The starting design was a nanobody directed against a putative permease subunit of the TIGR03943 family from an unclassified Curtobacterium, possibly a single domain of that protein.

Target: MGSASLSDATGAGAPVSLLGSESVDTSGYGVKDWAALIRQSTDTTALVGRELTLTGFVVPGSDDTFTLTRFVVSCCAVDAQPVGIGVTTDGTPPPENQWVRVEGALAANPDTSSDARLVIRAATVTRVGQPSDPYEY

Starting nanobody: QVQLAETGGGLVQPGGARTLSCAASESSIKFVKMGWYRQAPGKPRELVAEILNTRITRYGDSLKGRFTISRDNAANTVNLQMNNLAPEDTALYYCNAMYMRLPRVYDYWGQGTQVTVSS

Predicted starting complex, target first:
Amino acid sequence: MGSASLSDATGAGAPVSLLGSESVDTSGYGVKDWAALIRQSTDTTALVGRELTLTGFVVPGSDDTFTLTRFVVSCCAVDAQPVGIGVTTDGTPPPENQWVRVEGALAANPDTSSDARLVIRAATVTRVGQPSDPYEY
Amino acid sequence: QVQLAETGGGLVQPGGARTLSCAASESSIKFVKMGWYRQAPGKPRELVAEILNTRITRYGDSLKGRFTISRDNAANTVNLQMNNLAPEDTALYYCNAMYMRLPRVYDYWGQGTQVTVSS
Repeated sequence: MGSASLSDATGAGAPVSLLGSESVDTSGYGVKDWAALIRQSTDTTALVGRELTLTGFVVPGSDDTFTLTRFVVSCCAVDAQPVGIGVTTDGTPPPENQWVRVEGALAANPDTSSDARLVIRAATVTRVGQPSDPYEY
Repeated sequence: QVQLAETGGGLVQPGGARTLSCAASESSIKFVKMGWYRQAPGKPRELVAEILNTRITRYGDSLKGRFTISRDNAANTVNLQMNNLAPEDTALYYCNAMYMRLPRVYDYWGQGTQVTVSS
């Protein structure tokens, strides 16, 4: 009989302390960094409306959603860990495994049954090629 | 409820080859990553190879060139072709698969299949 474990894809690795109302420079943030910021924030409503541009690949969600996903490689784990942020769009989500650039803003998750507090409300979703370095660090 | 079943282990002579296979019990789950890890006696578990749903592969540093990972997403199987085996490759080989459904990540492991390289 094999084993299984459960972890949280909204943040990977050791979180930076982002509690409270501290202003954070998010230029240069990847999927990992935004997911960690969201996970560690005590008041996620303060993050609503923040604009972001991120690149990752598509993991399908519900009819009008997907997860924008990257893998993180760190010195502290032998295997790469997935991180992701949910994305809502007006149109048909891109196909599974498609690399995309998402431009949009953080918004409260309209699915009130979900444990994920924020999603990206996408203004644009652009299909792109796989990056030369597909990992985040 | 997902179970991973490894096959293909056993005794092999030095210089030999072997293919390990791993199948997931649940064919409808779309894993974001599958992989192989190994643990030799007295040593920590180490990455052998991983393959993402996007077909990107990563190999353990000491294993490059001899081992090849592949996956069949429709069958939810992952294979490891091992060539030019040496006694140092003797280990229990574990299959791994990850499924992501935000905010959760489900990390599944098989019970392992033994590969023993001896003359």

All structures and outcomes described here were computed, and none was confirmed by experiment. Residues are numbered sequentially along each chain, without an antibody numbering scheme.

In CDR1, the binder's Val32 rested on target Phe71 and Pro82, while Lys30 and Lys33 formed salt bridges with target Glu96 and Asp79, respectively. CDR2 lay against target Phe57, Phe71, Asn97 and Tyr135. CDR3 covered the strands bearing target Thr67 and Pro82 and made backbone hydrogen bonds with the target's N-terminal segment.

## Round 1: N53H

Predicted affinity following N53H turned out lower. In CDR2, the binder's Asn53 had packed against and hydrogen-bonded to target Asn97. The bulkier imidazole may have fitted poorly there, but the variant could not be placed reliably, and the starting design remained the parent.

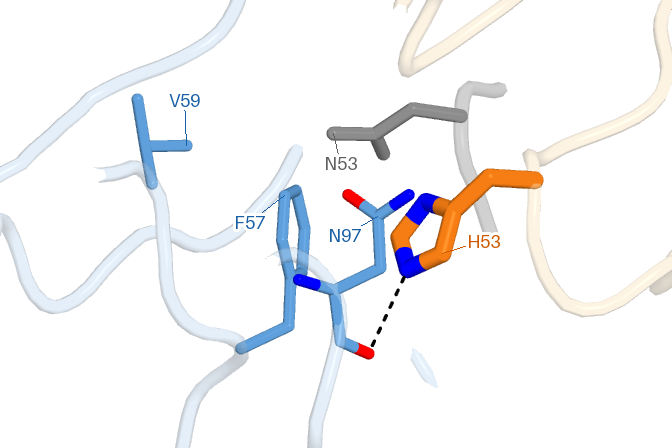
N53H near target Phe57, Val59 and Asn97, with the old side chain gray, the new one orange and target residues blue. These views use one predicted model apiece and draw its polar contacts as dashes; a bond that most other predictions lack is treated as absent in the text.

## Round 2: K33N+R58K

Modelling placed K33N+R58K far below the parent. The binder's Lys33 had touched target Phe71 and paired with Asp79, while its Arg58 in CDR2 had lain on target Val73 and Tyr135. Asparagine cannot form that salt bridge, a plausible cost, but with two substitutions and no dependable pose the cause stayed uncertain.

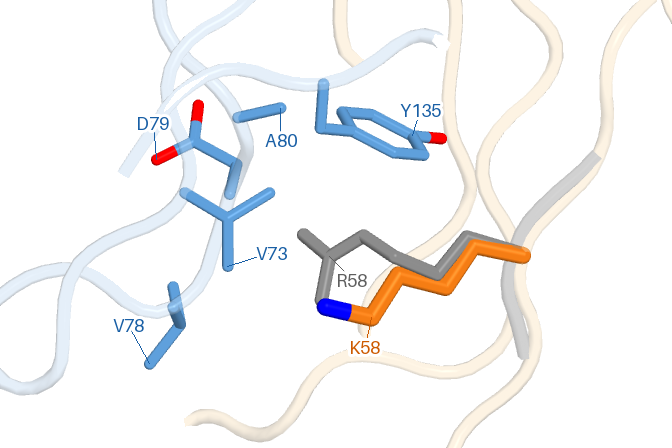
R58K, overlaid on the parent's pose, near target Val73, Asp79 and Tyr135.

## Round 3: L52I

Carrying L52I, the binder was expected to attach more firmly. Its CDR2 residue 52 kept target Phe71 and Tyr135 and now also reached Phe57, which the binder's Thr54 ceased to touch. Branching nearer the backbone may have suited this aromatic patch in this setting. The variant became the parent.

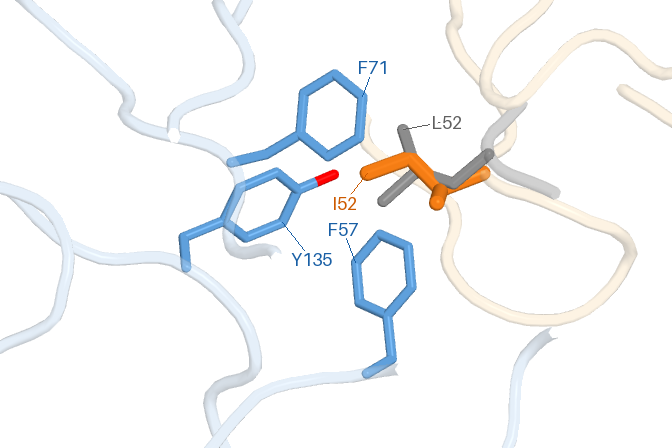
L52I among target Phe57, Phe71 and Tyr135.

## Round 4: K30R+D107S

Versus the parent, K30R+D107S was predicted to be the stronger binder, and both substitutions were carried forward. The binder's Arg30 packed on target Glu96, where lysine had formed a salt bridge. In CDR3, Asp107 had sat near the like-charged target Asp79, whereas serine made no lasting contact. Relief of repulsion is a reasonable explanation, although neither substitution was tested alone.

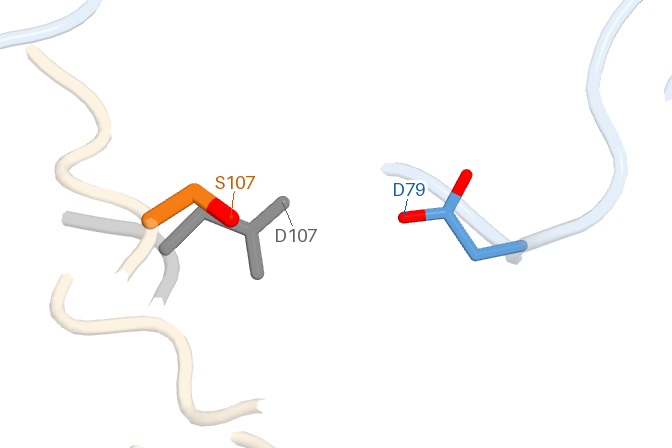
D107S beside target Asp79.

## Round 5: K33I

Modelled binding under K33I was severely impaired. The binder's Ile33 still touched target Phe71, but the salt bridge to Asp79 and a hydrogen bond to the Ala80 backbone were gone. Although packing also shifted elsewhere, the result suggested that this site needed the charged tip of lysine as well as its aliphatic stem.

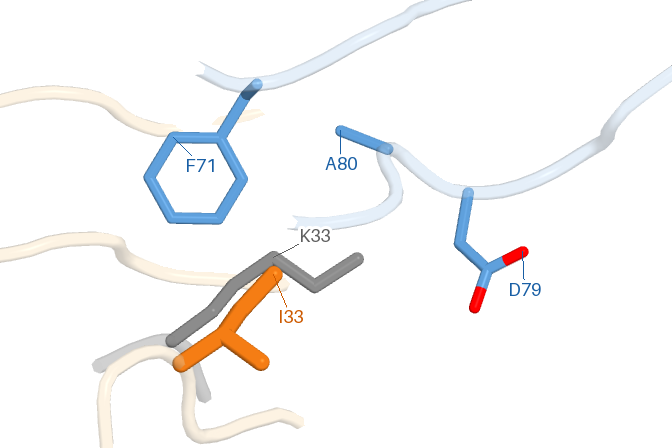
K33I near target Phe71, Asp79 and Ala80.

## Round 6: R30N+V105Q

With R30N+V105Q, computed binding dropped. The binder's Asn30 stayed on target Glu96 and hydrogen-bonded to it. In CDR3, Gln105 kept valine's contact with target Pro82, lost Leu6 and bonded to Gln81. The new hydrogen bonds apparently did not offset the loss of charge or hydrophobic packing, but the two effects could not be separated.

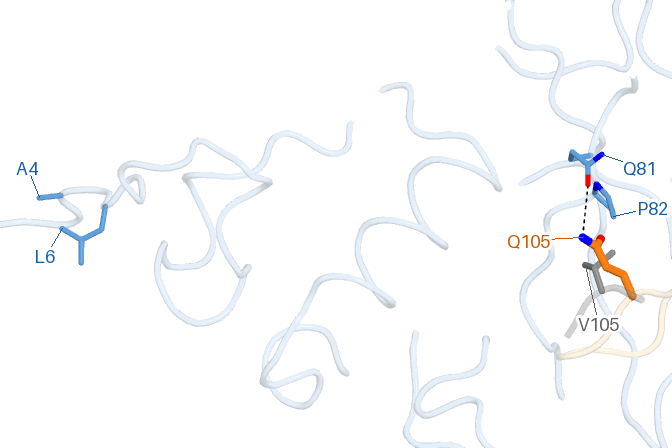
V105Q near target Leu6, Gln81 and Pro82.

## Round 7: M98F

Predicted affinity after M98F came out lower. The binder's Met98 in CDR3 had rested on target Pro82; phenylalanine also met Asp79 and Gln81, and the pose shifted. The rigid ring perhaps could not be accommodated without moving the binder, so broader contact brought no benefit.

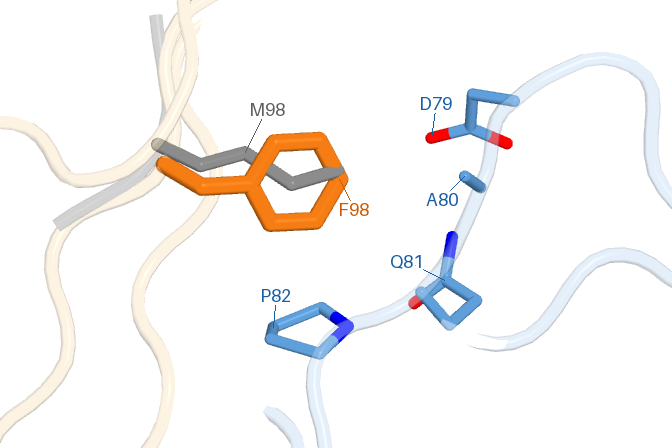
M98F against target Asp79, Gln81 and Pro82.

## Round 8: K33R+S107R

The prediction for K33R+S107R was about level with the parent, which was retained. The binder's Arg33 preserved the contact with target Phe71 and the salt bridge to Asp79, though not the bond to Ala80. Its Arg107 also paired with Asp79. Arginine thus seemed an acceptable replacement for lysine, with no evident net reward for the extra positive charge.

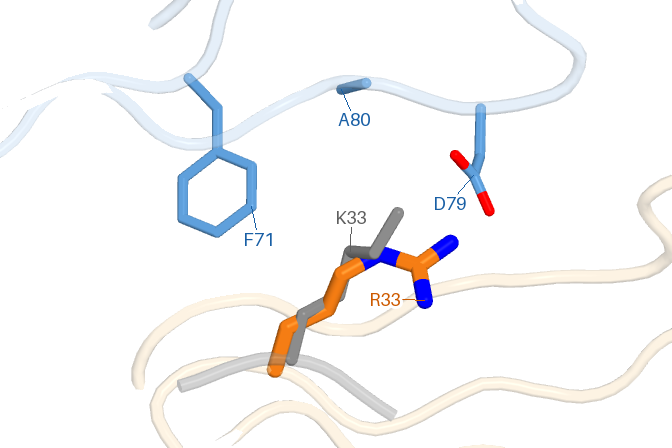
K33R near target Phe71, Asp79 and Ala80.

## Round 9: Y106Q

Bearing Y106Q, the binder was expected to attach about as firmly. Its Tyr106 in CDR3 had only grazed target Ser3, and glutamine found no stable partner. The ring probably contributed little, and the parent stood.

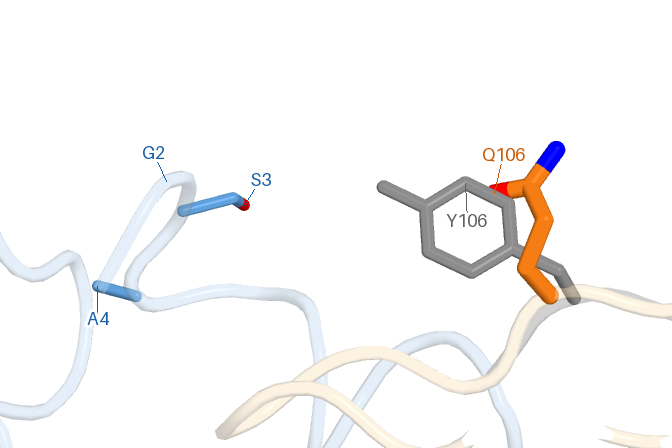
Y106Q near target Gly2, Ser3 and Ala4.

## Round 10: V105Y

In the model, V105Y was about as good a binder as the parent. The binder's Tyr105 kept target Pro82, gave up Leu6, hydrogen-bonded to Gln81 and made a backbone bond with Ser7. These added contacts brought no clear advantage, and valine stayed.

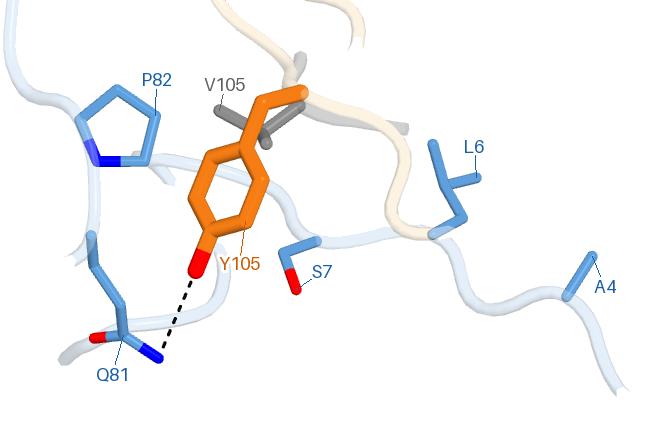
V105Y near target Leu6, Ser7, Gln81 and Pro82.

## Round 11: S107W

Computed binding under S107W was essentially preserved. Unlike serine, the binder's Trp107 packed along target Gly2, Ser3 and Ala4, with a backbone bond to Gly2. Other CDR3 contacts, with target Thr67, Ile85 and Asp115, were lost and may have cancelled any gain. Serine was kept.

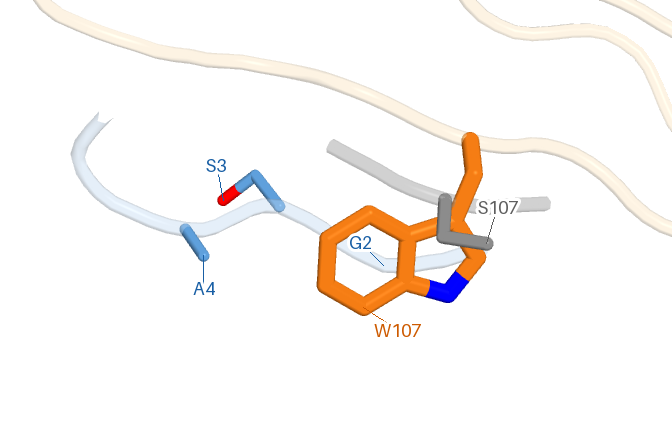
S107W beside target Gly2, Ser3 and Ala4.

## Round 12: R30N+R104T

With R30N+R104T, modelled binding held roughly steady, and the parent was unchanged. The binder's Asn30 again bonded to target Glu96, while Thr104 in CDR3 gave up arginine's salt bridge to target Asp115. Neither charge appeared essential, which pointed tentatively to V105Q, or its pairing with R30N, as the liability in round 6.

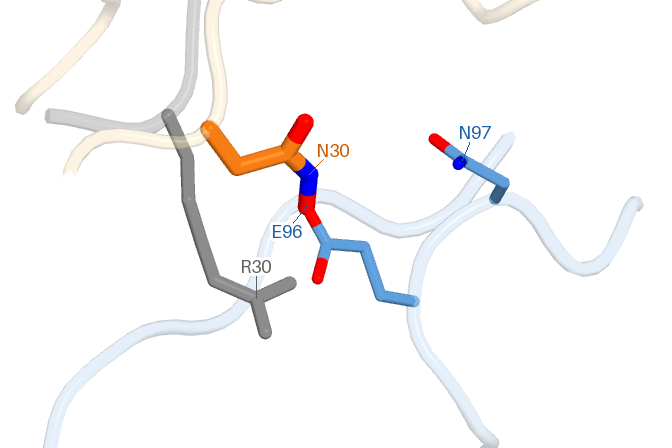
R30N near target Glu96 and Asn97.

## Round 13: N53S

Predicted affinity following N53S proved higher, giving a new parent. The binder's Asn53 had by now only packed on target Asn97; serine hydrogen-bonded to it through both backbone and side chain. The binder's Thr54 regained target Phe57, and its framework Tyr37 bonded to target Asp79. Taken with the histidine result, this suggested a preference for a small polar residue.

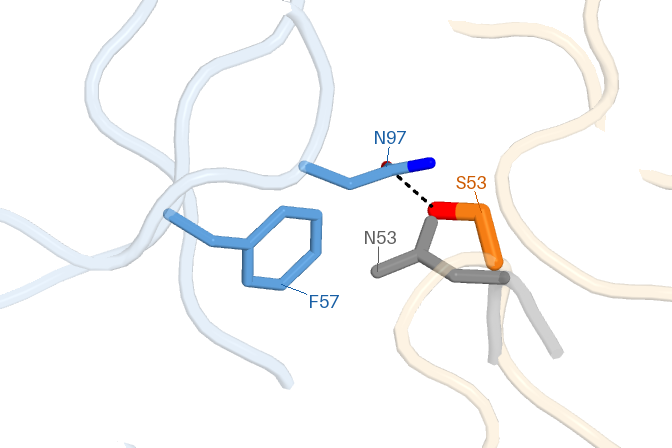
N53S near target Phe57 and Asn97.

## Round 14: L102N

Modelling put L102N roughly level with the parent, and it was not adopted in this round. The binder's Leu102 in CDR3 had covered target Ala9, Thr67, Gly84 and Ile85, of which asparagine kept only Thr67. The neighbouring Pro103 gained target Ala116, perhaps compensating.

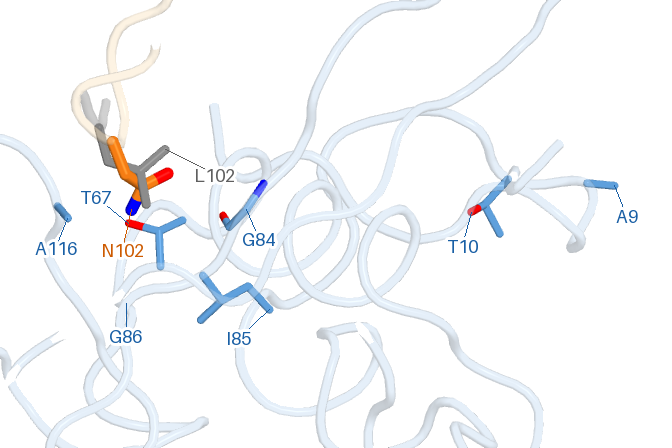
L102N near target Ala9, Thr67, Gly84, Ile85 and Ala116.

## Round 15: V105I

With V105I in place, the binder was predicted to hold with similar firmness. Its Val105 had packed on target Ala9 and Pro82 and made a backbone bond with Ser7. Isoleucine retained only Pro82, suggesting that the N-terminal contacts mattered little. The parent stood.

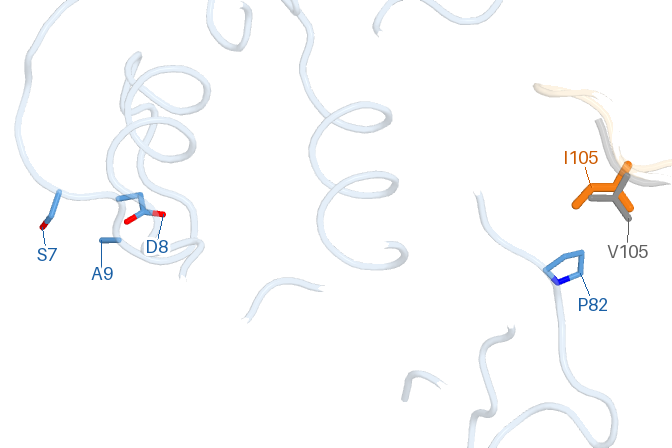
V105I near target Ser7, Ala9 and Pro82.

## Round 16: V105T

The V105T variant was computed to bind about as well as the parent. The binder's Thr105, shaped like valine but polar, lost target Ser7 and Ala9 and only brushed Pro82. Close packing here seemed dispensable, though valine was again retained.

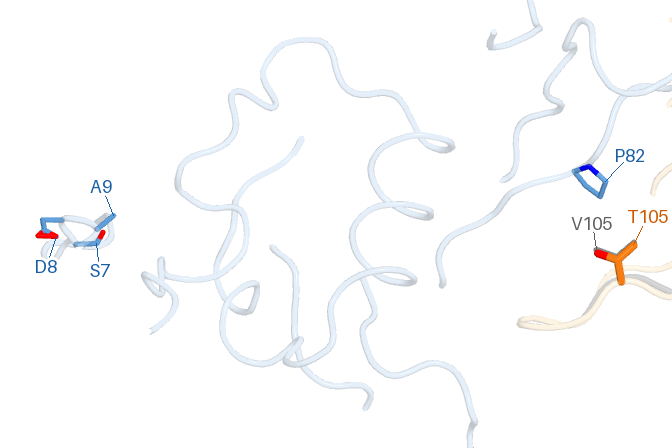
V105T near target Ser7, Ala9 and Pro82.

## Round 17: I52L+L102N

Predicted binding under I52L+L102N was improved, and both were carried forward. The binder's restored Leu52 kept target Phe71 but released Phe57, and Asn102 again touched only target Thr67. Its Val32 gained target Val59, and its Pro103 gained target Ala116.

Since L102N alone had been neutral on this parent, the gain presumably came from the reversion or the combination. The contacts did not readily explain the reversal of round 3, but the preferred isomer at position 52 seemed to depend on the surrounding sequence.

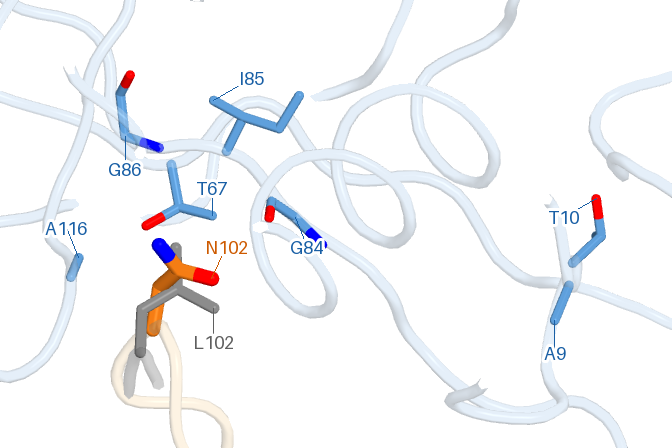
L102N near target Thr67, Gly84, Ile85 and Ala116.

## Round 18: V32G

With V32G, modelled binding fell sharply. The binder's Val32 had nestled among target Val59, Phe71 and Pro82, whereas glycine scarcely reached Phe71. Hydrogen bonds from the binder's Lys33 to target Ala80 and from its Tyr37 to target Asp79 also disappeared. Removing the side chain probably left a hydrophobic gap and loosened CDR1.

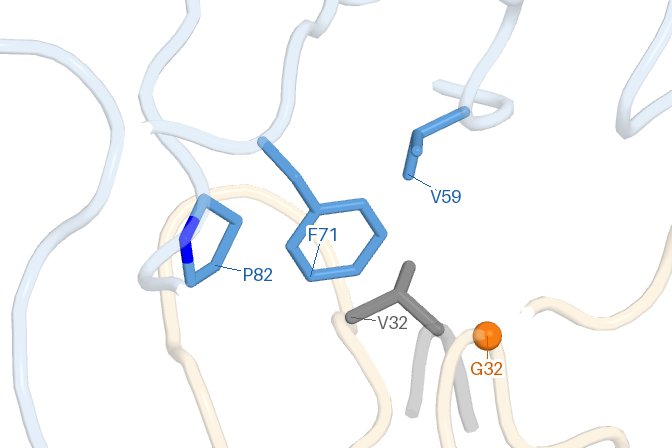
V32G among target Val59, Phe71 and Pro82.

## The resulting design and the target's preferences

The best design was that of round 17, which differed from the start by K30R+N53S+L102N+D107S. It was predicted to bind far better than the starting nanobody, with a confidently modelled interface.

Final nanobody: QVQLAETGGGLVQPGGARTLSCAASESSIRFVKMGWYRQAPGKPRELVAEILSTRITRYGDSLKGRFTISRDNAANTVNLQMNNLAPEDTALYYCNAMYMRNPRVYSYWGQGTQVTVSS

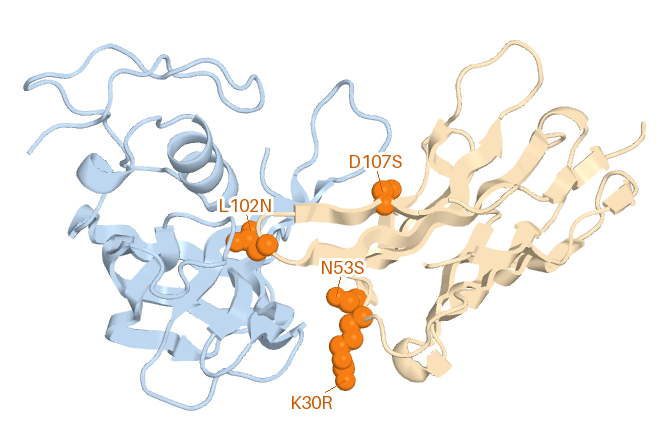
The final complex, with the target pale blue, the binder pale orange and side chains that differ from the start shown as orange spheres.

The predictions favored an interface centred on binder positions 32 and 33: a hydrophobic valine against target Val59, Phe71 and Pro82, followed by a long, positively charged side chain spanning target Phe71 and Asp79. They also favored a small hydrogen-bonding residue at binder position 53 for target Asn97, a branched aliphatic residue at 52 against target Phe71, and flexible methionine at 98 over target Pro82. Arginine at binder position 30, facing target Glu96, and a non-acidic residue at 107 were favored as a pair.

Binder positions 102 and 104 to 107 tolerated varied chemistry, and extra contacts with the target's N-terminal segment brought no clear predicted gain. The models argued most strongly against stripping the binder's side chain at 32 or its charge at 33. They also disfavored histidine at 53, phenylalanine at 98 and, less certainly, glutamine at 105 or an acidic residue at 107, close to target Asp79.